The target was methionine sulfoxide reductase B from Candidatus Bathyarchaeota: MKEKKSEYKKLTKEEEEVIINKGTEPPFTGKYYLFWDKGTYICKRCKTPLYKSSSKFDSGTGWPSFSDEIPGRVNRSMDADGLRTEITCNNCGAHLGHVFTGEGPNKTDRHCVNSISIEFVPDSK

The starting binder was a nanobody, numbered sequentially along its chain: QVQLVESGGGLVQAEGSLRLSCLVSGDLLRLYSMGWYRQAPGKQREFVARIYRRGSTEYADSVRGRFTISKDNSKKTLYLQMGSLQPEDTAVYYCRLLSQDLYWGQGTQVTVSS

Here is the predicted structure of the unmutated complex.
């Protein structure tokens, strides 16, 4: 079966540093931290839907944060530091950030996501 | 840089009270959500309480109704008021700044004797 390769978005050098090289964008610099429009957040690299705006919450951390992913769309693995849990796009492996168990509202998890790794798509009507 | 300095731990008798403080560097307390965690000997570190930057709070079930988290932005200090203390509350208590990075204080020992 042929892999669909043409749908990955070209990355800037800044985007490569986060998405491929697993860097973390500085806090309070990303455009989605205090962004509350209704819609869907997709993977910047492969466009896979990852999070709905309905799970977004004000974490007070300087990064956009979500209490839950769209089911099956986000992978978890141990970070190289042996302490944190990395989250990646299930389709293309793009680095998204980290998840912190129980640090979301009502004992949900806190998906702490780099704005650079995602793109907002507003709800159509 | 992030600096978190806990104080206020000590030895207290069961049913007693303590107030823990965490001095938070810079303007971080105003900008960030904060929490308290604890670690008893031989156990994993566990959540105790969280205060979101806008003031709402959450508590572990084991401390709800006995502990109160609060903050004073003008004093750059996070507090944990602990009442009705029991020997099971014995642990090192850690201040945490919620971030994508791991920011913890050095810890303050609380020991509750019977």
């Amino acid at each position: 079966m042929k892999e669909k390769k043409s749908e990955y978005k070209k990355l800037t050098k800044e985007e490569e540093e986060v998405i491929i090289n697993k860097g973390t964008e500085p806090p309070f610099t990303g455009k989605y931290y205090l962004f509350w429009d209704k819609g869907t957040y997709i993977c910047k690299r492969c466009k896979t839907p990852l999070y709905k705006s309905s799970s977004k919450f004000d974490s007070g951390t300087g990064w956009p944060s979500f209490s839950d992913e769209i089911p099956g769309r986000v992978n978890r693995s141990m970070d190289a530091d042996g302490l944190r849990t990395e989250i990646t796009c299930n389709n293309c492996g793009a680095h998204l950030g980290h998840v912190f168990t129980g640090e979301g509202p009502n004992k949900t998890d806190r998906h702490c996501v780099n704005s650079i790794s995602i793109e907002f798509v507003p709800d159509s009507k | 840089q992030v600096q978190l300095v806990e104080s206020g731990g000590g030895l207290v008798q069961a049913e007693g009270s303590l107030r823990l403080s965490c001095l938070v560097s810079g303007d971080l307390l105003r900008l960030y959500s904060m929490g308290w965690y604890r670690q008893a000997p031989g156990k994993q570190r566990e959540f105790v309480a969280r205060i979101y930057r806008r003031g709402s709070t959450e508590y572990a079930d084991s401390v709800r109704g006995r502990f109160t988290i609060s903050k004073d932005n003008s004093k750059k200090t996070l507090y944990l008021q602990m009442g009705s203390l029991q020997p099971e509350d014995t642990a090192v208590y850690y201040c945490r700044l919620l971030s994508q990075d791991l920011y913890w204080g050095q810890g303050t020992q609380v020991t509750v004797s019977s």

The site was mostly loops. The nanobody's CDR1 lay against target Phe28 and Ser59 to Thr61, while CDR2 reached target Asp58 and the loop from Gly102 to Asn106. CDR3 met target Trp63, Leu83 and Arg84, along with strands bearing His98, Arg110 and Cys112.

All structures and binding changes here were predicted by computation, and none was confirmed by measurement. Each variant was compared with its parent, the best design up to that point.

The L98Y, L102F variant showed improved predicted binding. In CDR3, Leu98 had only grazed the target, whereas the longer Tyr98 rested against target Glu103. Phe102 kept contact with target Arg84 and traded target Leu83 for Phe100. Framework Tyr37 lost its hydrogen bond to target Glu103, but the added ring contacts may have outweighed that. Neither swap could be credited alone, and both went into the new parent.

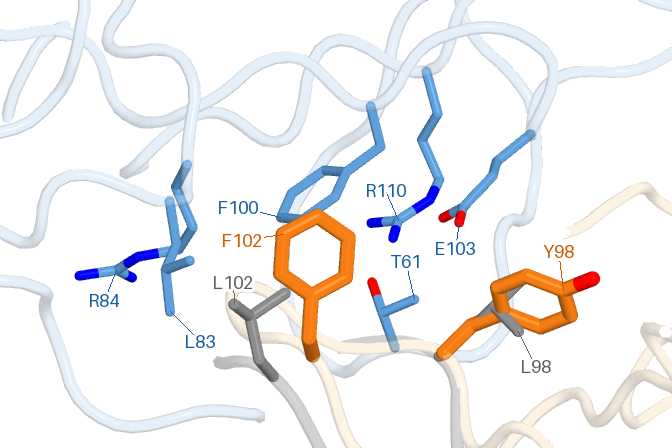
L102F and L98Y near target Leu83, Arg84, Phe100 and Glu103, with old side chains gray, new ones orange and target residues blue. Throughout, dashed lines are the polar contacts of just the one model drawn; the discussion ignores those that don't recur across predictions.

The R50H, E58F, Y98H variant, set against the parent, was a much weaker binder in the prediction. In CDR2, Arg50 had hydrogen-bonded to the backbone of target Gly102, and Glu58 to that of target Asn106. Now the nanobody sat differently, with His50 by target Thr24 and Pro26, Phe58 on target Pro26, and His98 against target Pro27 and Trp63. It had apparently lost its hold on the Gly102 loop, and the parent stayed.

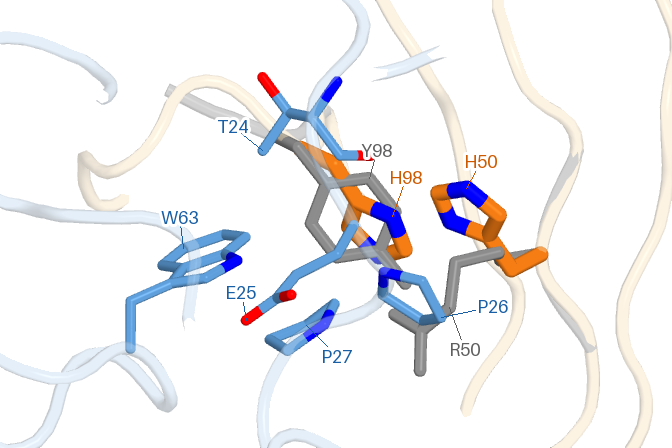
Y98H and R50H near target Thr24, Pro26, Pro27 and Trp63, with the old binder laid onto the new pose.

When the binder underwent Y32H, R54H and D101Y, its complex was predicted to form more readily. His32 in CDR1 kept the tyrosine's contacts with target Phe28 and Thr61. His54 in CDR2 made a hydrogen bond to target Asp58 in place of a salt bridge. In CDR3, Asp101 had paired with target Arg84 but lay near the like-charged target Asp81. Tyr101 removed that repulsion and spread across target Thr24, Trp63 and Arg84, a plausible though unisolated source of the gain. This became the parent.

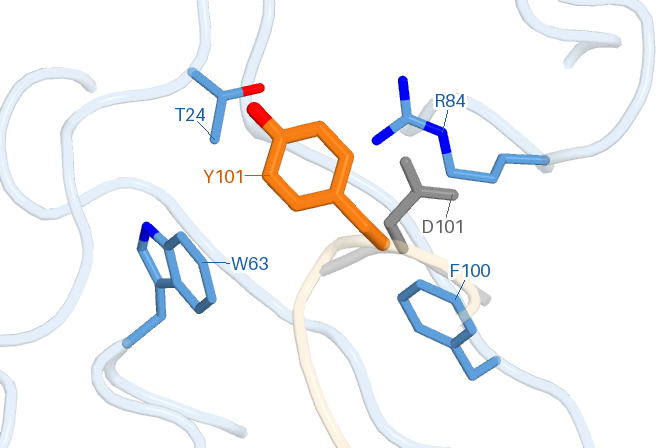
D101Y beside target Thr24, Trp63, Arg84 and Phe100.

Consider L31Y, R53N and Y101T, which together greatly worsened predicted binding. Tyr31 in CDR1 touched target Phe28 just as leucine had. Neutral Asn53 in CDR2 stayed against target Gly60 but lost the arginine's salt bridge to target Asp58, and the small Thr101 no longer reached target Thr24 or Trp63. Either loss could have been costly, and the swaps were dropped.

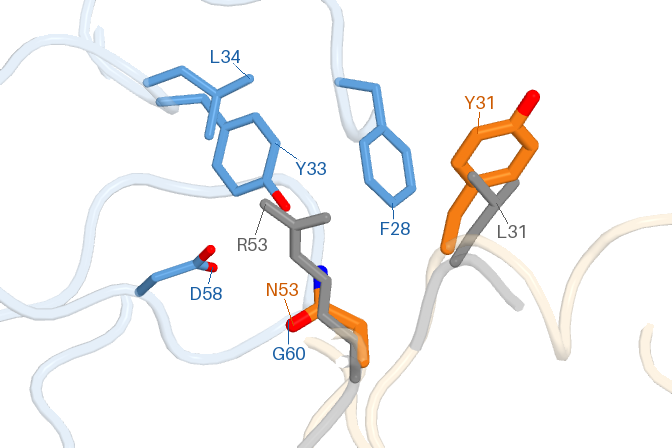
R53N and L31Y near target Phe28, Asp58 and Gly60.

On the matter of S99Q and F102V, predicted binding suffered badly. The complex could not be placed reliably, so only the old contacts offered clues. In CDR3, Ser99 had bonded through its backbone to target Arg110, and Phe102 had covered target Leu83, Arg84 and Phe100. Glutamine may have crowded the first spot, or valine fallen short at the second.

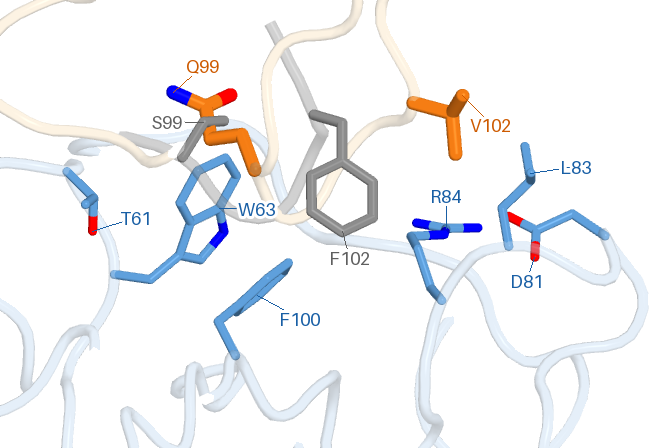
S99Q and F102V near target Trp63, Leu83, Arg84 and Phe100.

The Y98K, S99Y, F102V variant showed sharply reduced predicted binding, again without a dependable pose. Lysine might seem a natural partner for target Glu103, where Tyr98 had rested, but target Arg110 was also nearby. With a bulkier residue at 99 and valine at 102 once more, the lysine's own effect could not be read.

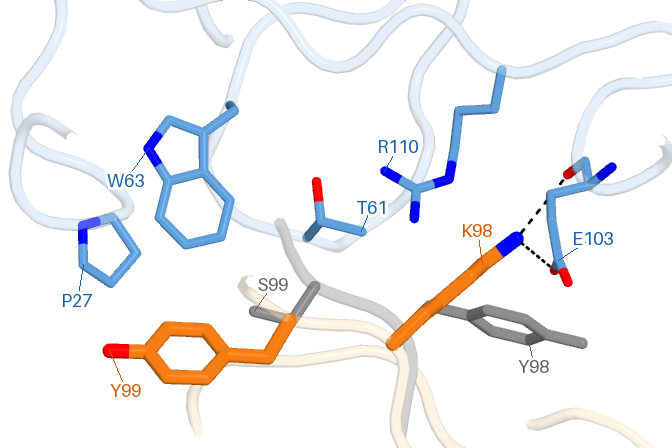
S99Y and Y98K near target Trp63, Glu103 and Arg110.

The L31Y, Y101R, F102H variant was expected to bind far more weakly than the parent. Its position on the target was uncertain. Arg101 would have brought a positive charge toward target Arg84, where the tyrosine had lain, and His102 a polar ring to the largely hydrophobic patch of target Leu83 and Phe100. The part played by Tyr31, at target Phe28, remained unclear.

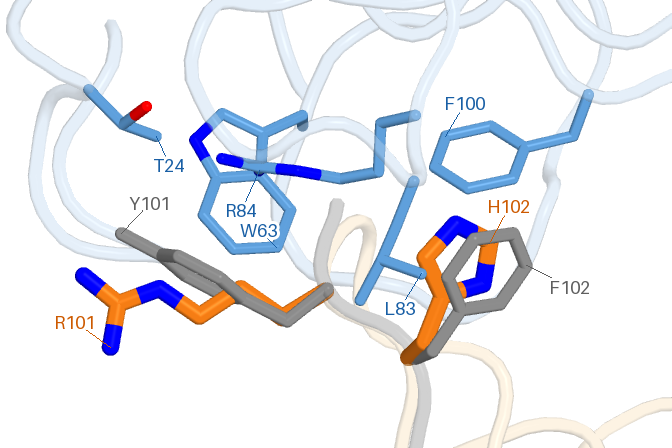
F102H and Y101R near target Trp63, Leu83, Arg84 and Phe100, with the variant laid onto the parent's pose.

With R50Y, R96N and Y101S, the complex was predicted to form much less readily, and no trustworthy arrangement emerged. Arg50 had lain against target Glu103, and Arg96 in CDR3 had formed a salt bridge with it. Removing both charges presumably left that glutamate poorly matched, while serine was probably too small to replace Tyr101 on target Trp63.

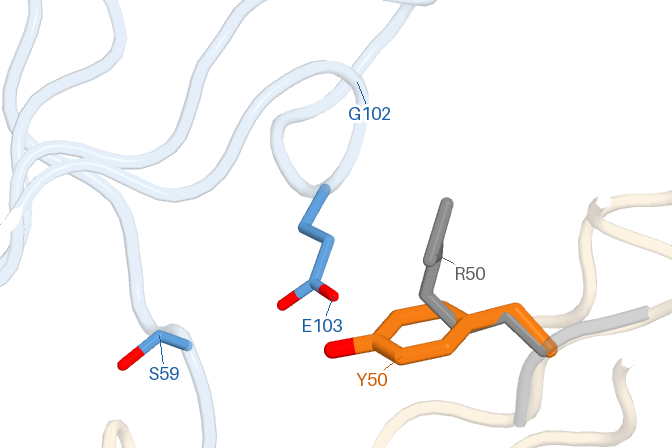
R50Y near target Ser59, Gly102 and Glu103, with the variant laid onto the parent's pose.

Consider Y52E, R53E and R96Y, which greatly worsened modelled binding and left the pose in doubt. Tyr52 in CDR2 had only brushed the target, but Arg53 and Arg96 had paired with target Asp58 and Glu103. The swaps removed both pairings and put glutamates near target Asp58, where repulsion was likely.

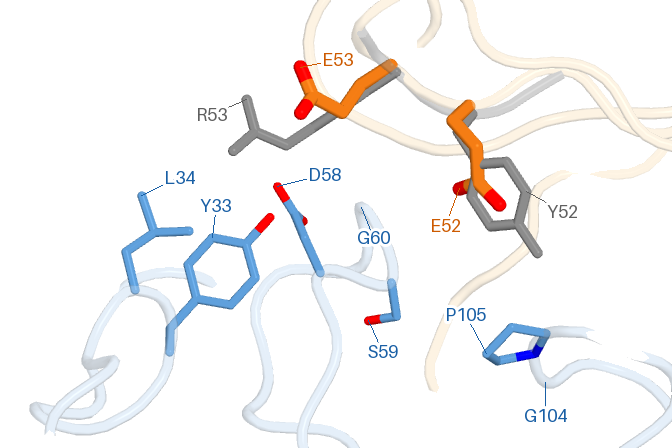
R53E and Y52E near target Asp58, Gly104 and Pro105, with the variant laid onto the parent's pose.

As for R50F and R53L, predicted binding suffered heavily, with no clear docking position. These hydrophobic side chains could supply neither Arg50's hydrogen bond to the backbone of target Gly102 nor Arg53's salt bridge to target Asp58. Bulk alone seemed a poor substitute on this acidic surface, and the parent was kept.

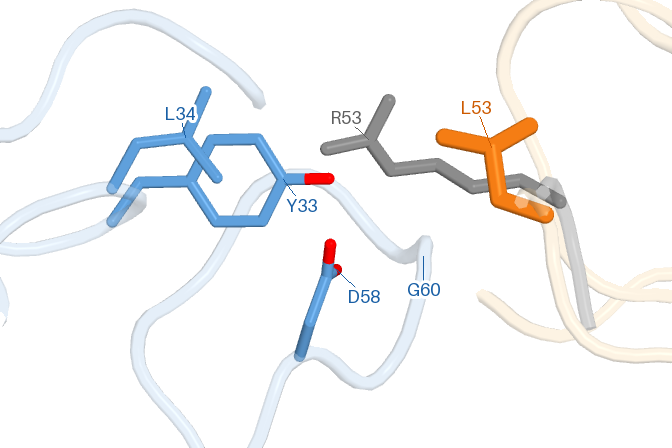
R53L near target Tyr33, Leu34, Asp58 and Gly60, with the variant laid onto the parent's pose.

The H54R, F102L variant showed improved predicted binding. Both swaps restored starting residues. Arg54 regained the salt bridge to target Asp58, where histidine had offered a hydrogen bond, and Leu102 touched target Leu83, Arg84 and Phe100 just as phenylalanine had. Tyr101 lost contact with target Arg84. The restored charge pair was a plausible explanation, and the result suggested that the earlier gains had come from the swaps accompanying R54H and L102F. This became the parent.

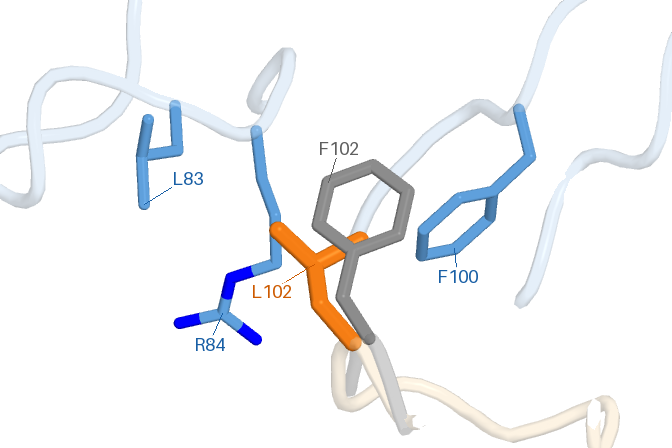
F102L against target Leu83, Arg84 and Phe100.

The S99H, Q100H variant, set against this parent, was a far weaker binder in the model. Gln100 in CDR3 had nestled among target Thr24, Trp63, His98 and Cys112. His100 occupied the same pocket and still bonded to the side chain of target His98, but lost the hydrogen bonds to that residue's backbone and to target Asn114. His99 kept its backbone bond and touched target Trp63, while Tyr101 left target Trp63 and Thr24. The rings may have fitted at the expense of better contacts.

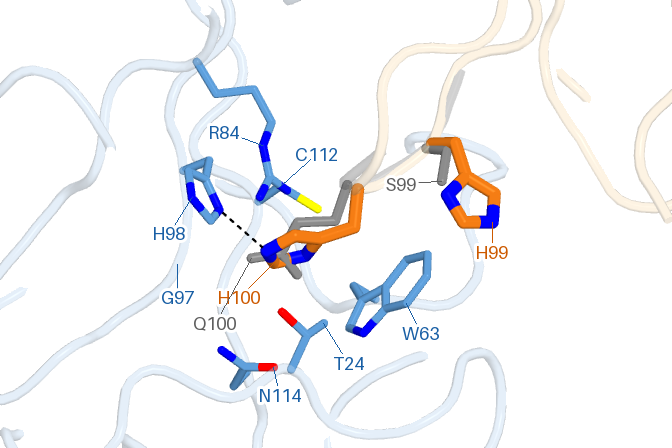
Q100H and S99H near target Thr24, Trp63, His98, Cys112 and Asn114.

When the binder underwent E58L and R96D, the complex was expected to form far less readily, and its geometry was unresolved. Leucine's side chain could not reproduce Glu58's hydrogen bond to the backbone of target Asn106. Arg96 had sat near the like-charged target Arg110, so an acid might have looked attractive there, but Asp96 would also have faced target Glu103, the arginine's former partner.

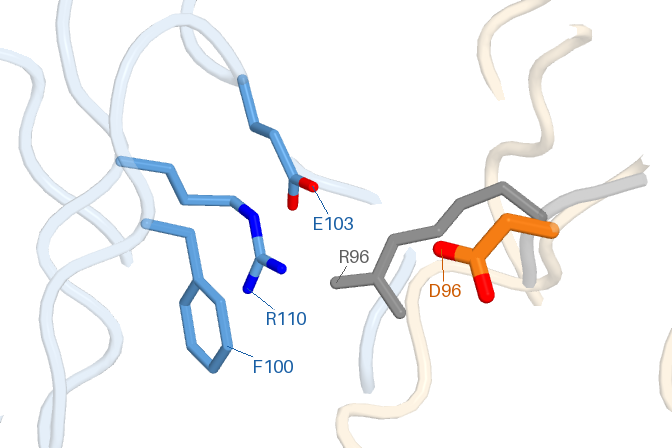
R96D near target Phe100, Glu103 and Arg110, with the variant laid onto the parent's pose.

Consider S99A and Q100E, which worsened predicted binding, though less severely. Ala99 kept the backbone bond to target Arg110 and touched target Trp63. Glu100 stayed in the pocket but lost the hydrogen bonds to target Asn114 and the backbone of target His98. Glutamate has glutamine's shape without its amide hydrogen donor, and partly burying a charge may have added to the cost.

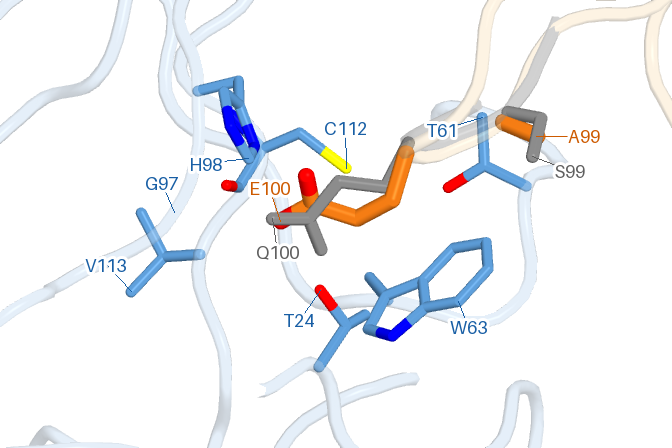
Q100E and S99A near target Thr24, Trp63, His98 and Cys112.

On the matter of E58D and Q100E, predicted binding suffered greatly. Glu100 lacked the same hydrogen bonds as before. Asp58 kept the binder's negative charge but, being shorter, no longer held target Pro105 or Asn106. The steeper fall suggested that reach mattered at 58, although this variant also differed from the previous one at 99.

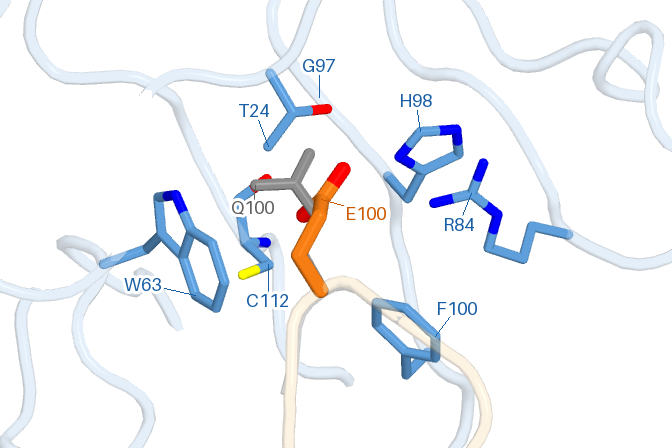
Q100E among target Thr24, Trp63, Arg84, His98 and Cys112.

The R54G, Y98L variant showed greatly reduced predicted binding. Gly54 had no side chain to pair with target Asp58. Leu98 again only skimmed the target, and the return of Tyr37's hydrogen bond to target Glu103 did not compensate. This fitted a useful role for both Arg54 and Tyr98 without separating them, and both were retained.

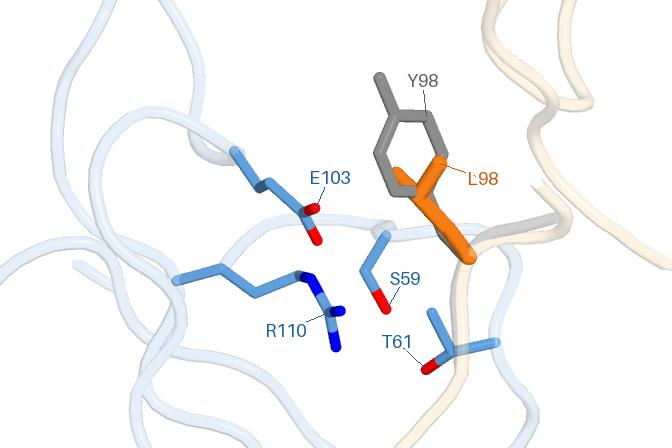
Y98L near target Ser59, Thr61, Glu103 and Arg110.

The S33L, E58W variant was modelled as a much weaker binder than the parent. Leu33 in CDR1 kept the backbone bond to target Gly60 but lost the serine's hydrogen bond to target Ser59. Trp58 found no lasting contact in place of target Pro105 and Asn106. Arg50 also let go of target Gly102 and Glu103, and Arg53 of target Asp58, so the added bulk may have pushed CDR2 away.

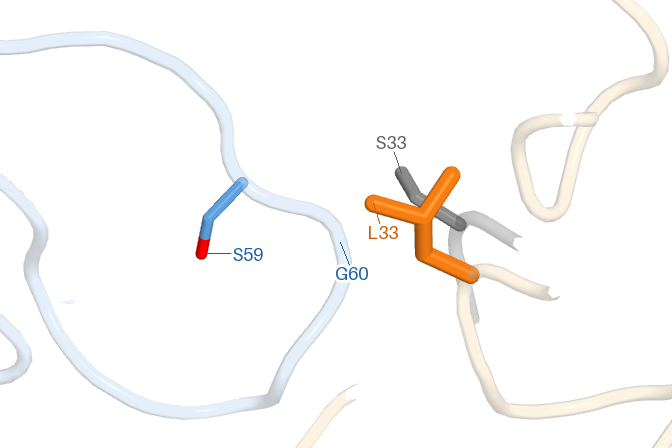
S33L beside target Ser59 and Gly60.

With Y52Q and R53K, the complex was predicted to form much less readily. The nanobody took a different pose in which neither new residue consistently touched the target. Lysine preserved the charge, but perhaps could not match the arginine's broad guanidinium group against target Asp58 and Gly60. Tyr52 may also have supported the loop, although its faint contacts gave little evidence either way.

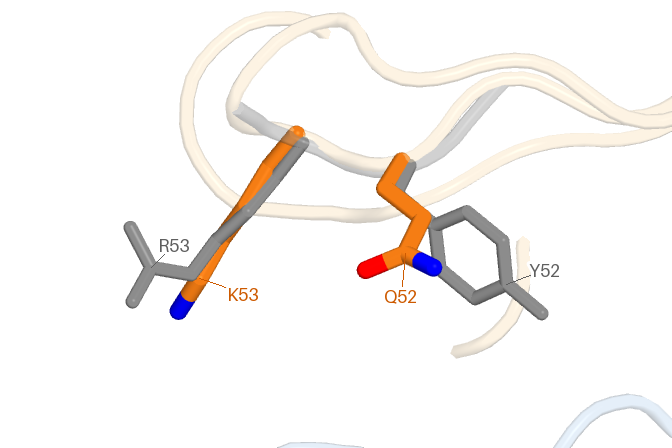
R53K and Y52Q, with the old binder laid onto the new pose and no target residue close enough to draw.

The best design overall was the parent produced by H54R and F102L: QVQLVESGGGLVQAEGSLRLSCLVSGDLLRLHSMGWYRQAPGKQREFVARIYRRGSTEYADSVRGRFTISKDNSKKTLYLQMGSLQPEDTAVYYCRLYSQYLYWGQGTQVTVSS

It differed from the start only by Y32H, L98Y and D101Y. Its predicted binding was far better, and its interface was modelled with confidence.

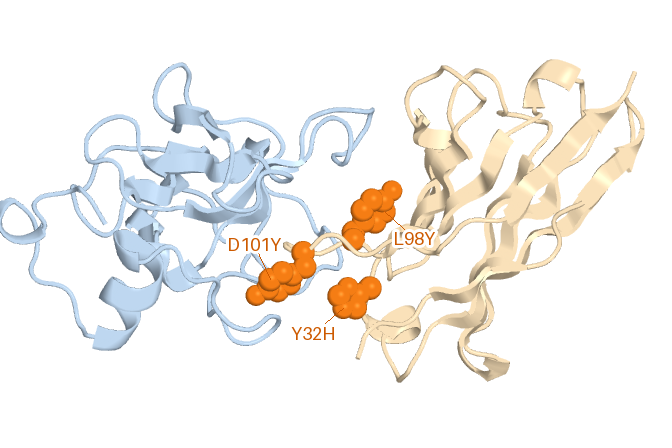
The whole final complex, with the target pale blue, the binder pale orange and side chains that differ from the start as orange spheres.

So what did this target want? Swaps always came in groups, so the lessons for single positions remained inferences. The predictions favored arginines facing its acids: binder positions 53 and 54 at target Asp58, and 50 and 96 at target Glu103. They favored Gln100, whose neutral amide suited the pocket by target His98 and Asn114, and a full-length Glu58 reaching target Asn106.

Around these anchors, they favored tyrosine at binder position 98 against target Glu103 and at 101 against target Thr24 and Trp63. Leucine or phenylalanine served at 102, and histidine or tyrosine at 32. Small serines were preferred at 33 and 99, where the binder's backbone bonded to the target.

The changes to avoid, by these predictions, were removing or reversing the arginine charges, replacing Gln100 with an acid or a ring, adding bulk at 33 or 99, and putting small or charged side chains at 101. Even the look-alikes, lysine at 53 and aspartate at 58, appeared only in variants predicted to bind far more weakly.